The target is a GIY-YIG catalytic domain-containing protein from Flavobacteriaceae.

Target sequence: MAKLEKALEEIKIYENNFRHPNLEKLEVSGLYDLFPENGTEYKIEKSWPEQWIFCGESGIYIFLDENLEIAYIGKANHFGNRFGSYFSSGVEKKCILIQNWKTIPRYVVTVAVPLTSKFENSSLEGYLLSKIVTTDNTAENKR

Starting binder sequence: MSPEKLFNRFKNWDEAIVQYRMSKEEVETLKEFAKKNGHDVDAEILEKISDDIYNFELTFRKQQ

Structure prediction before any mutation:
């Protein structure tokens, strides 16, 4: 199963080899910890229920397990809306993971695609999935 | 993920609804861990995946 480092490498390759050099660059987040009460050995940028990294932006998200192995690669038109469907922090803190998961996500990394090139979301997703094997990108787990 | 790790993942949420692949034996272990720690886990079979593995819908709640 591929590690986060493989995805980061492939994102750099995509940026350098397949995007016009004058386009605004892709931006890659650090780790967002979905379950901070479980503890972690990794450097964490933010943790739930802090604001989602790149909250109002679009692009690609990468769900990771405890070992930074890639569970799922998806796209979002608005990261905050997408992640808010899984995790809510109002009066009650609720978690809803109602997909046929083989790997429960622990962390998420986001890749912001500039809004001026938002049409690239599907291409970047397809590129990454052509290079990376995940546990949960199956026909059953469409978005 | 082991039943104990799964319980520890969700024990601090007011409610968690999770679909996950487990054996019936693993679900019983999970329910026992939850009960010992003041929680209830409801489990419903949604789909048989293989001879020993089912996709369960699990609902985690703290006992009141």
């Amino acid at each position: 199963m591929a590690k986060l480092e493989k995805a980061l490498e492939e994102i750099k390759i995509y940026e350098n080899n397949f995007r016009h050099p004058n386009l605004e660059k892709l931006e890659v987040s650090g780790l967002y910890d979905l379950f901070p009460e479980n503890g972690t050995e990794y450097k964490i940028e933010k943790s739930w229920p802090e604001q989602w990294i790149f909250c109002g932006e679009s692009g690609i998200y990468i769900f990771l397990d405890e070992n930074l192995e890639i569970a799922y690669i998806g796209k979002a038109n608005h990261f905050g809306n997408r992640f808010g469907s899984y995790f809510s922090s109002g009066v009650e803190k609720k978690c809803i993971l109602i997909q046929n998961w083989k790997t429960i996500p622990r962390y998420v990394v986001t890749v912001a695609v500039p809004l001026t090139s938002k049409f690239e979301n599907s291409s970047l997703e397809g590129y990454l999935l052509s290079k990376i094997v995940t546990t949960d990108n199956t026909a059953e787990n469409k978005r | 993920m082991s039943p104990e790790k799964l319980f520890n993942r969700f024990k601090n949420w007011d409610e968690a609804i999770v679909q996950y692949r487990m054996s019936k034996e693993e679900v019983e272990t999970l329910k026992e861990f939850a009960k010992k720690n003041g929680h209830d886990v409801d489990a419903e079979i949604l789909e048989k995946i293989s001879d020993d593995i089912y996709n369960f819908e699990l609902t985690f709640r703290k006992q009141q």

Every structure and effect described here is a computed prediction, and none rests on a binding measurement.

## Variant 1: A16L and N55T

Binder A16, in the first strand, grazes target C95, and binder N55, in the third strand, grazes target N100. Variant A16L/N55T is predicted to behave as a compromised binder. It has no reliable docked position, a loss that such faint contacts do not explain. The starting sequence remains the working design.

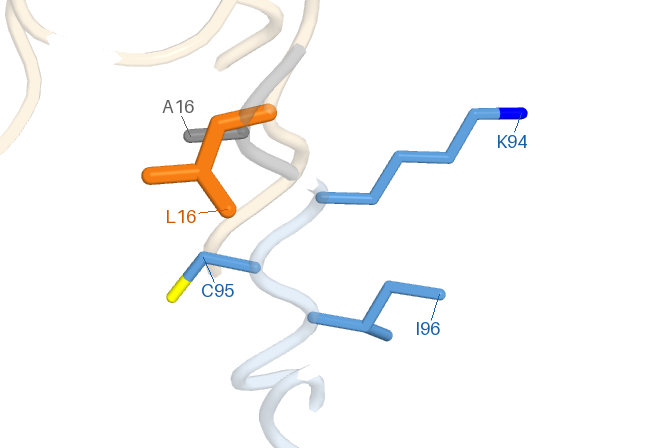
A16L is overlaid on the earlier pose near target K94, C95 and I96, with the old side chain gray, the new one orange and target residues blue. These views use one predicted model apiece and draw its polar contacts as dashes; the description keeps to bonds found in a majority of the models.

## Variant 2: E15R and V18F

In the binder's first strand, E15 forms a salt bridge with target K94 and a backbone hydrogen bond with C95, while V18 brushes target L97 and I104. Here E15R with V18F lowers predicted binding, and the complex becomes uncertain. Arginine may repel K94, or phenylalanine may crowd the strand. Neither mutation is kept.

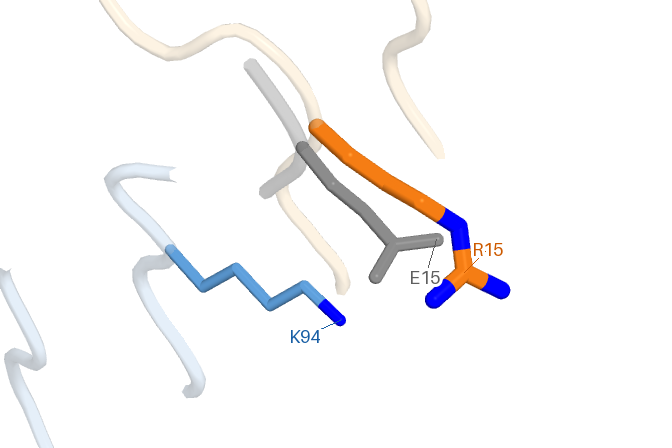
E15R is overlaid on the earlier pose beside target K94.

## Variant 3: R9Q and E15D

R9, in the binder's first helix, lies against target F35 and the like-charged R106, hydrogen-bonds to N38 and the P105 backbone, and forms a salt bridge with E66. Binder E15 pairs with target K94. In the model, R9Q with E15D renders the binder less sticky, with no dependable pose. Both replacements are shorter and may fall short of their partners, so the working design stands.

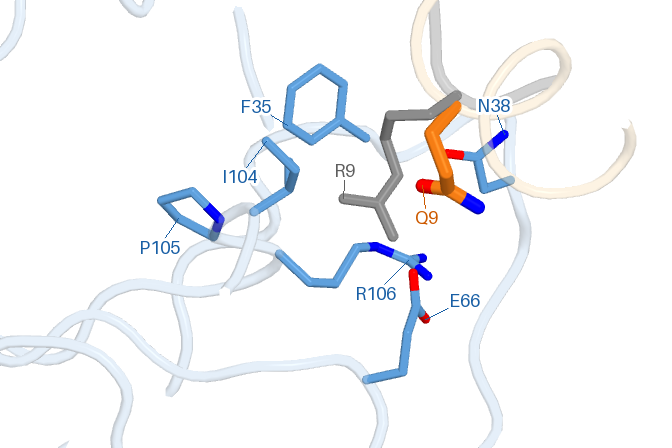
R9Q is overlaid on the earlier pose among target F35, N38, E66 and R106.

## Variant 4: L6M and I17M

L6, in the binder's first helix, only skims target I104. Binder I17 pairs its backbone with target C95 and L97. Variant L6M/I17M is predicted to be a poorer binder, cannot be placed with confidence, and is dropped. Branched isoleucine favors strands, so methionine might loosen the pairing, although L6M could also contribute.

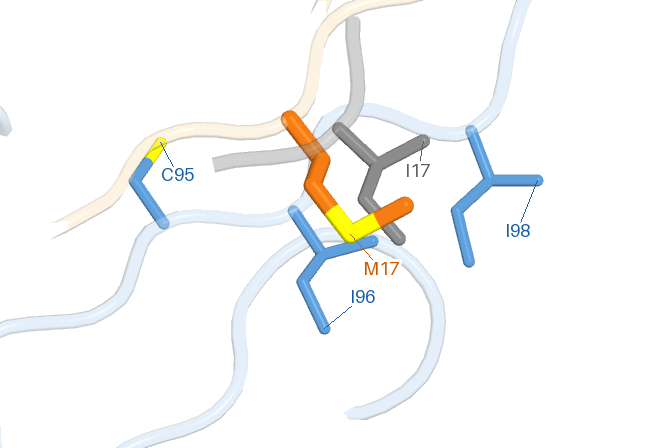
I17M is shown with target C95, I96 and I98.

## Variant 5: R9V

This mutation alone replaces the binder arginine that reaches target F35, N38 and E66. Here R9V lowers predicted binding and is not kept. No trustworthy pose emerges, probably because valine is too short to span these residues and has no side-chain group for hydrogen bonding.

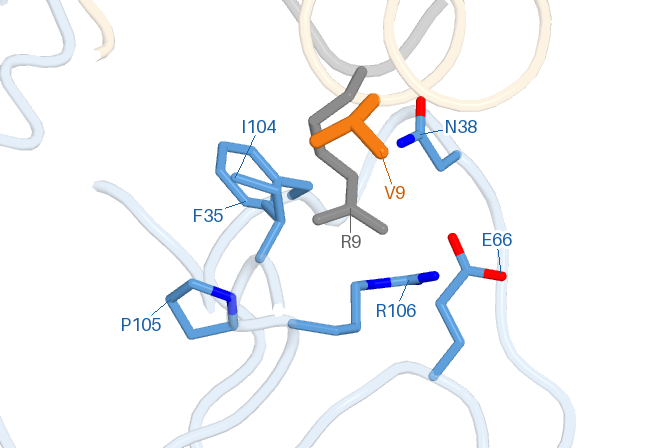
R9V is shown with target F35, N38, E66 and R106.

## Variant 6: R9V and N55F

Binder R9 again gives up its link to target E66, while binder N55, at the edge of target N100, becomes aromatic. The pair renders the binder less sticky in the prediction, and the docking is again unresolved. R9V does this by itself, so we learn only that N55F fails to rescue it. Both are discarded.

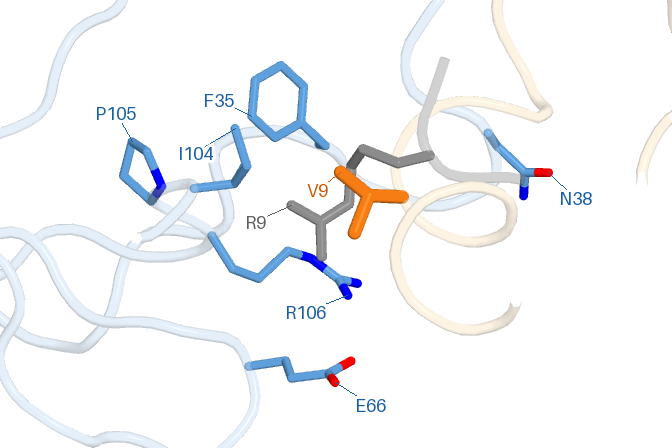
R9V, from the double mutant, is shown with target F35, N38 and E66.

## Variant 7: R9N

A short polar side chain now replaces the binder arginine bridging target N38 and E66. Variant R9N is predicted to behave as a weakened binder, without a settled pose, and is set aside. Asparagine can form hydrogen bonds, so its shared result with valine suggests that position 9 needs reach and bulk.

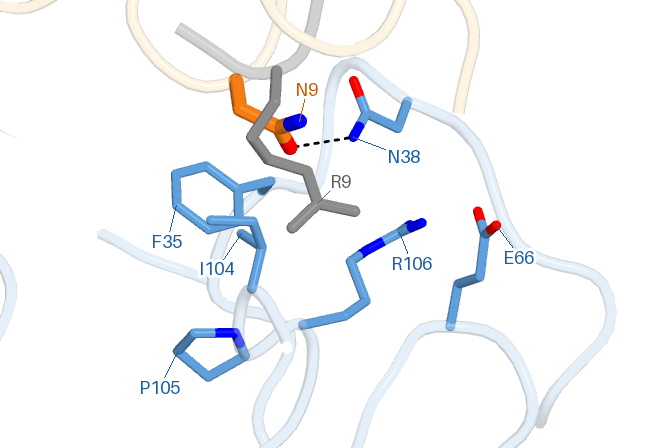
R9N is shown with target F35, N38, E66 and R106.

## Variant 8: E15A and R21M

Binder E15 has its salt bridge to target K94. R21, further along the same strand, hydrogen-bonds to target N100 and rests against K102 despite their like charges. Here E15A with R21M reduces predicted binding and leaves the pose in doubt. Two polar side chains disappear together, so either loss could matter. The working design is unchanged.

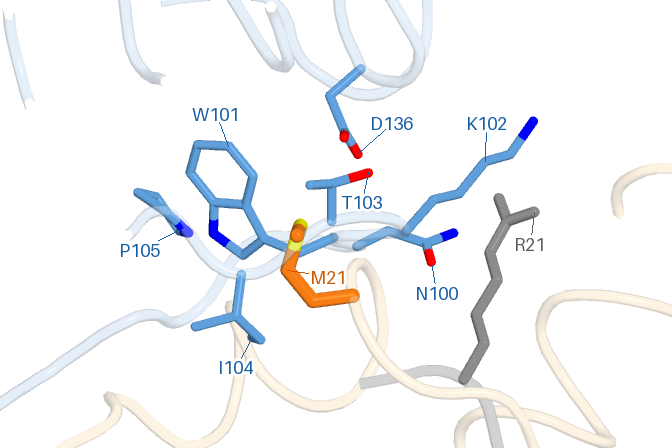
R21M is overlaid on the earlier pose near target N100, W101 and K102.

## Variant 9: Q19L and R21D

Binder Q19 pairs its backbone with target L97 and leans on I98, while binder R21 bonds to target N100. Q19L with R21D makes the modelled binder less sticky, with no convincing complex, and is rejected. Aspartate might be expected to suit target K102, but it may be too short for N100, or leucine may fit the neighboring loop poorly.

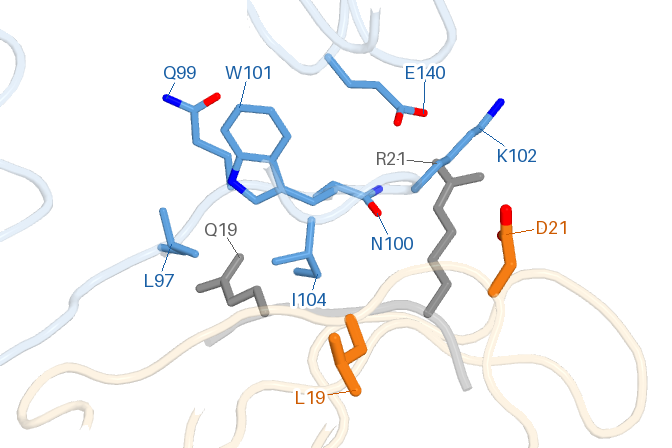
Q19L and R21D are overlaid on the earlier pose near target L97, Q99, N100 and K102.

## Variant 10: D14R

D14, in the binder loop leading into the first strand, contacts target E92 and K93 and hydrogen-bonds to the K93 backbone. Variant D14R is predicted to be an impaired binder, with no secure placement, and is not kept. Aspartate's short side chain can accept a hydrogen bond from a backbone NH, which arginine's cannot, so a local anchor is probably lost.

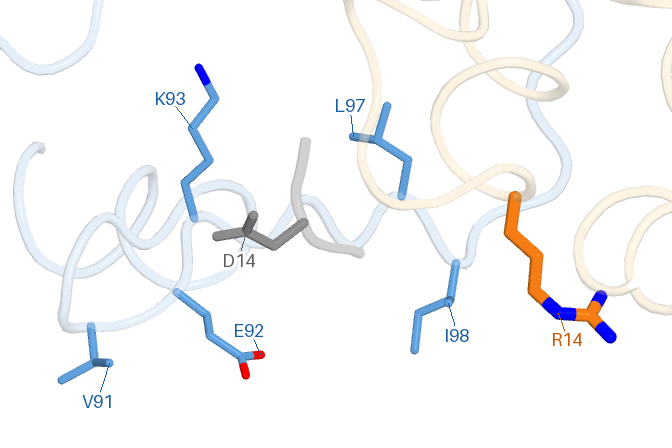
D14R is overlaid on the earlier pose near target V91, E92 and K93.

## Variant 11: W13F and Q19S

Binder W13 sits in a pocket formed by target F35, W48, F87, K93, K94 and C95. Binder Q19 lies along target L97 and I98. Here W13F with Q19S raises predicted binding greatly, and the variant becomes the working design.

F13 touches the same pocket residues. S19 keeps the old contacts and adds hydrogen bonds to the backbone of target Q99, N100 and W101. Binder N55 gains a hydrogen bond to target N100, while binder E15 loses its salt bridge to K94. Serine's small hydroxyl plausibly tucks into the target loop, and the smaller ring may seat more easily, but their shares cannot be separated.

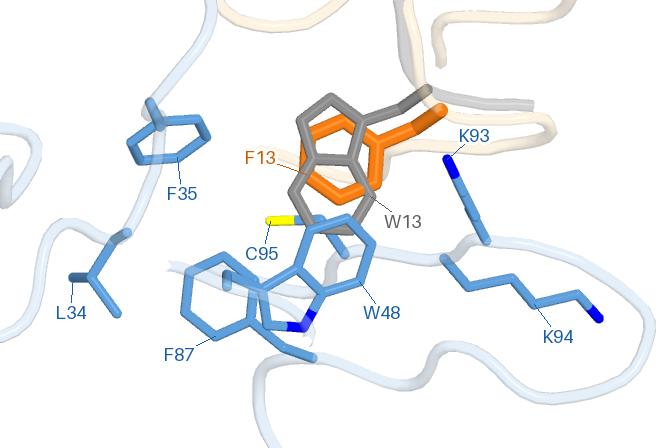
W13F is shown among target F35, W48, F87 and C95.

## Variant 12: F13E and D14E

Binder F13 fills the aromatic pocket, and binder D14 holds the backbone of target K93. F13E with D14E is predicted to render the binder far less sticky, and no credible pose remains. Burying a charge among the target's rings is likely costly, and the longer acid at position 14 may also misplace a hydrogen bond. Neither is carried forward.

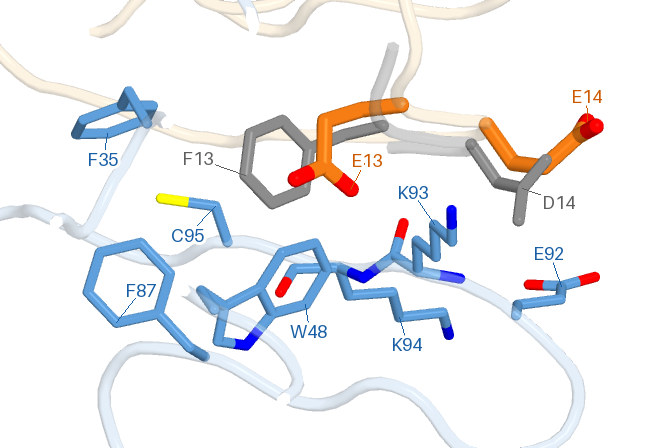
F13E and D14E are overlaid on the earlier pose near target F35, W48, F87 and K93.

## Variant 13: F13Y

This mutation adds a hydroxyl to the binder ring nestled against target F35, W48 and F87. Variant F13Y is predicted to behave as a poorer binder, so F13 stays. Tyrosine touches the same residues, and the contacts therefore do not explain the decline. Perhaps the pocket has little room, or no partner, for the hydroxyl.

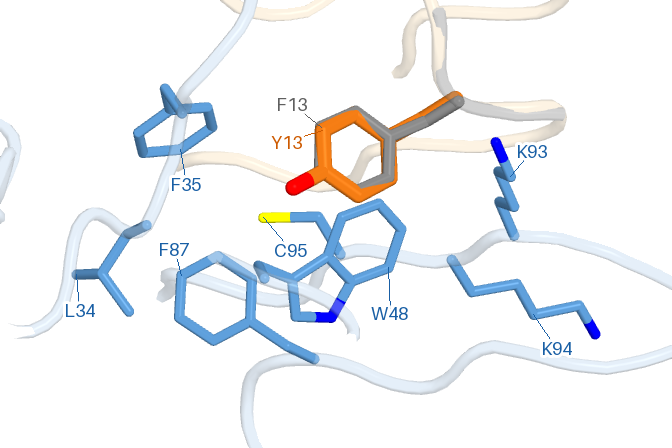
F13Y is shown among target F35, W48, F87 and C95.

## Variant 14: R9Y

In the working design, binder R9 still contacts target F35, N38, E66 and P105, close to the positive R106. Here R9Y raises predicted binding and joins the working design.

Y9 lies against target F35, N38, E66, I104 and R106 and hydrogen-bonds to E66, while binder K5 gains a salt bridge to E66. Tyrosine probably supplies the reach that valine and asparagine lack, with a broad packing face and no repulsion from R106. Position 9 evidently need not be charged.

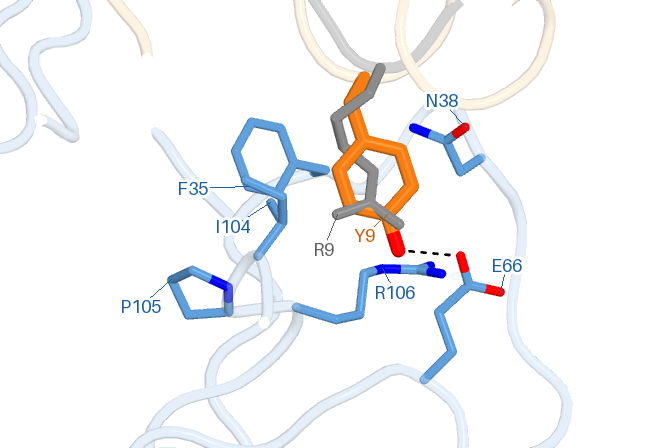
R9Y is shown with target F35, N38, E66, I104 and R106.

## Variant 15: L6K and R21Y

Binder L6 lightly touches target I104, and binder R21 contacts target N100 and K102. L6K with R21Y renders the binder much less sticky in the model, and both are dropped.

K6 finds no lasting partner, and Y21 rests on target N100 without the hydrogen bond. Binder E15 regains its salt bridge to target K94 and binder V18 meets L97, but binder K5 and Y9 lose some packing. The missing hydrogen bond, or a charge near nonpolar I104, may outweigh the gains.

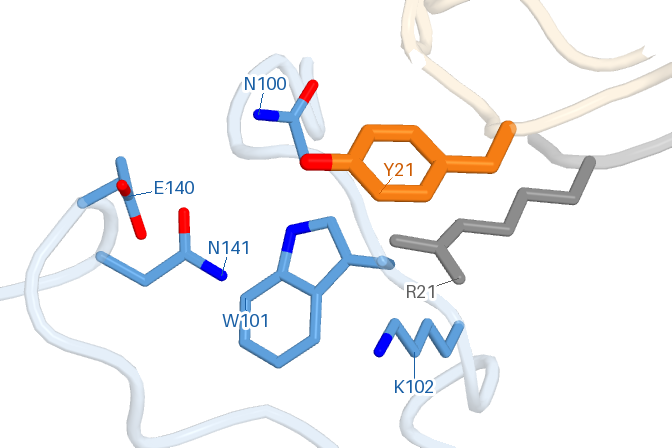
R21Y is shown with target N100, W101 and K102.

## Variant 16: D14Y and R21L

Binder D14 hydrogen-bonds to the target's K93 backbone, and binder R21 to target N100. Variant D14Y/R21L is predicted to be a severely compromised binder with no reliable pose, and is discarded. Polar links at both ends of the paired strand are probably lost, though we cannot apportion the damage.

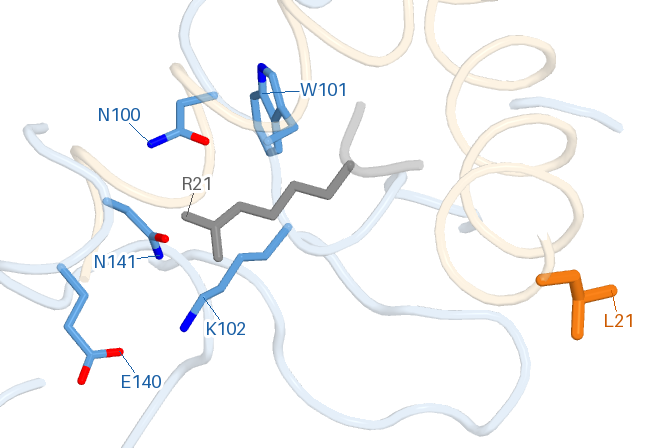
R21L is overlaid on the earlier pose near target N100, W101 and K102.

## Variant 17: Y20R

Y20, in the binder's first strand, rests on target I104. Here Y20R lowers predicted binding, so tyrosine stays. R20 hydrogen-bonds to the backbone of target K102 but gives up I104. Binder R21 also loses its bond to target N100, and binder K5 its packing on E66. The new polar contact seems a poor trade for covering a nonpolar surface.

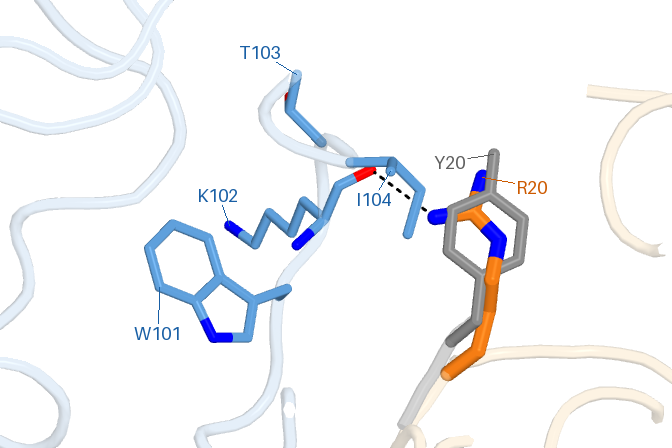
Y20R is shown with target W101, K102, T103 and I104.

## Variant 18: L6F and Y20W

Binder L6 just reaches target I104, and binder Y20 lies against the same residue. L6F with Y20W is predicted to render the binder stickier, and both enter the working design.

F6 now packs against target I104, W20 spreads across target W101, K102, T103 and I104, and binder S19 adds contact with target Q99. Binder M1 leaves I104, and binder K5 loses E66. Broader coverage of this loop likely outweighs those losses, although neither ring can be credited alone.

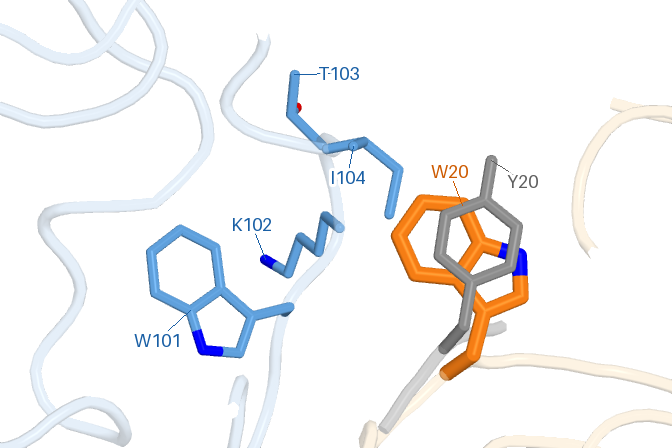
Y20W is shown with target W101, K102, T103 and I104.

## Variant 19: F10M and D14Y

F10, in the binder's first helix, sits among target F35, C95, L97 and I104, while binder D14 holds the target's K93 backbone. Variant F10M/D14Y is predicted to bind far more weakly, with no dependable pose, and is not kept. Flexible methionine may fill the site less well than a ring, but D14Y could account for the loss too.

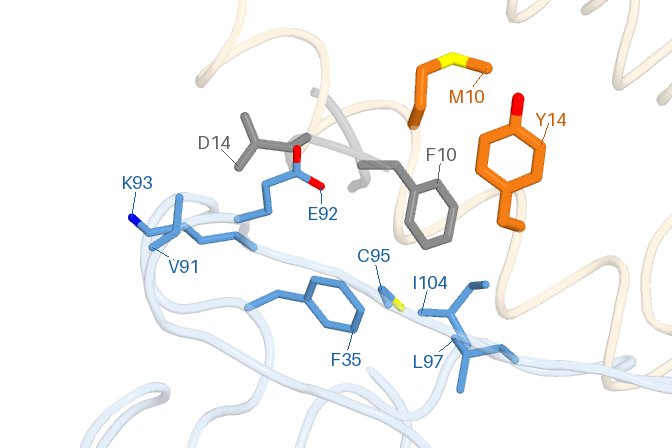
F10M and D14Y are overlaid on the earlier pose near target F35, K93, C95, L97 and I104.

## The resulting design

The best design overall is variant 18, which carries L6F, R9Y, W13F, Q19S and Y20W. Its interface is modelled with confidence, and its predicted binding is far better than that of the start.

Final binder sequence: MSPEKFFNYFKNFDEAIVSWRMSKEEVETLKEFAKKNGHDVDAEILEKISDDIYNFELTFRKQQ

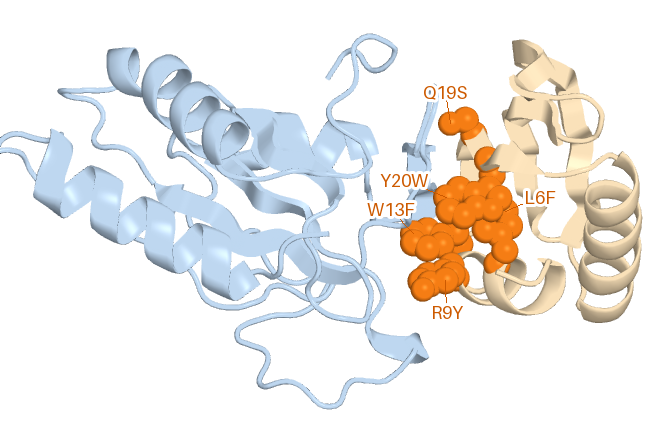
The whole final complex shows the target in pale blue and the binder in pale orange, with side chains that differ from the start as orange spheres.

## What this target wants

The predictions favor a binder strand that pairs, through the backbone of positions 14, 15, 17 and 19, with target K93, C95 and L97. They favor aspartate at 14 and serine at 19, both short side chains able to bond to the target's backbone. Arginine at 21 reaches target N100, and every variant replacing it fares worse, though always alongside another mutation.

Around this strand, the predictions favor aromatic side chains. Phenylalanine at 13 occupies the pocket of target F35, W48 and F87, and phenylalanine at 10 covers target F35, C95, L97 and I104. Tyrosine at 9 combines packing with a hydrogen bond to target E66. Phenylalanine at 6 and tryptophan at 20, as a pair, cover target I104 and its loop.

Single mutations argue against short side chains at 9, a ring hydroxyl at 13, and arginine at 14 or 20. Paired mutations suggest, less firmly, avoiding charge at 6 and 13. The salt bridge from binder E15 to target K94 appears dispensable, as the best design does without it.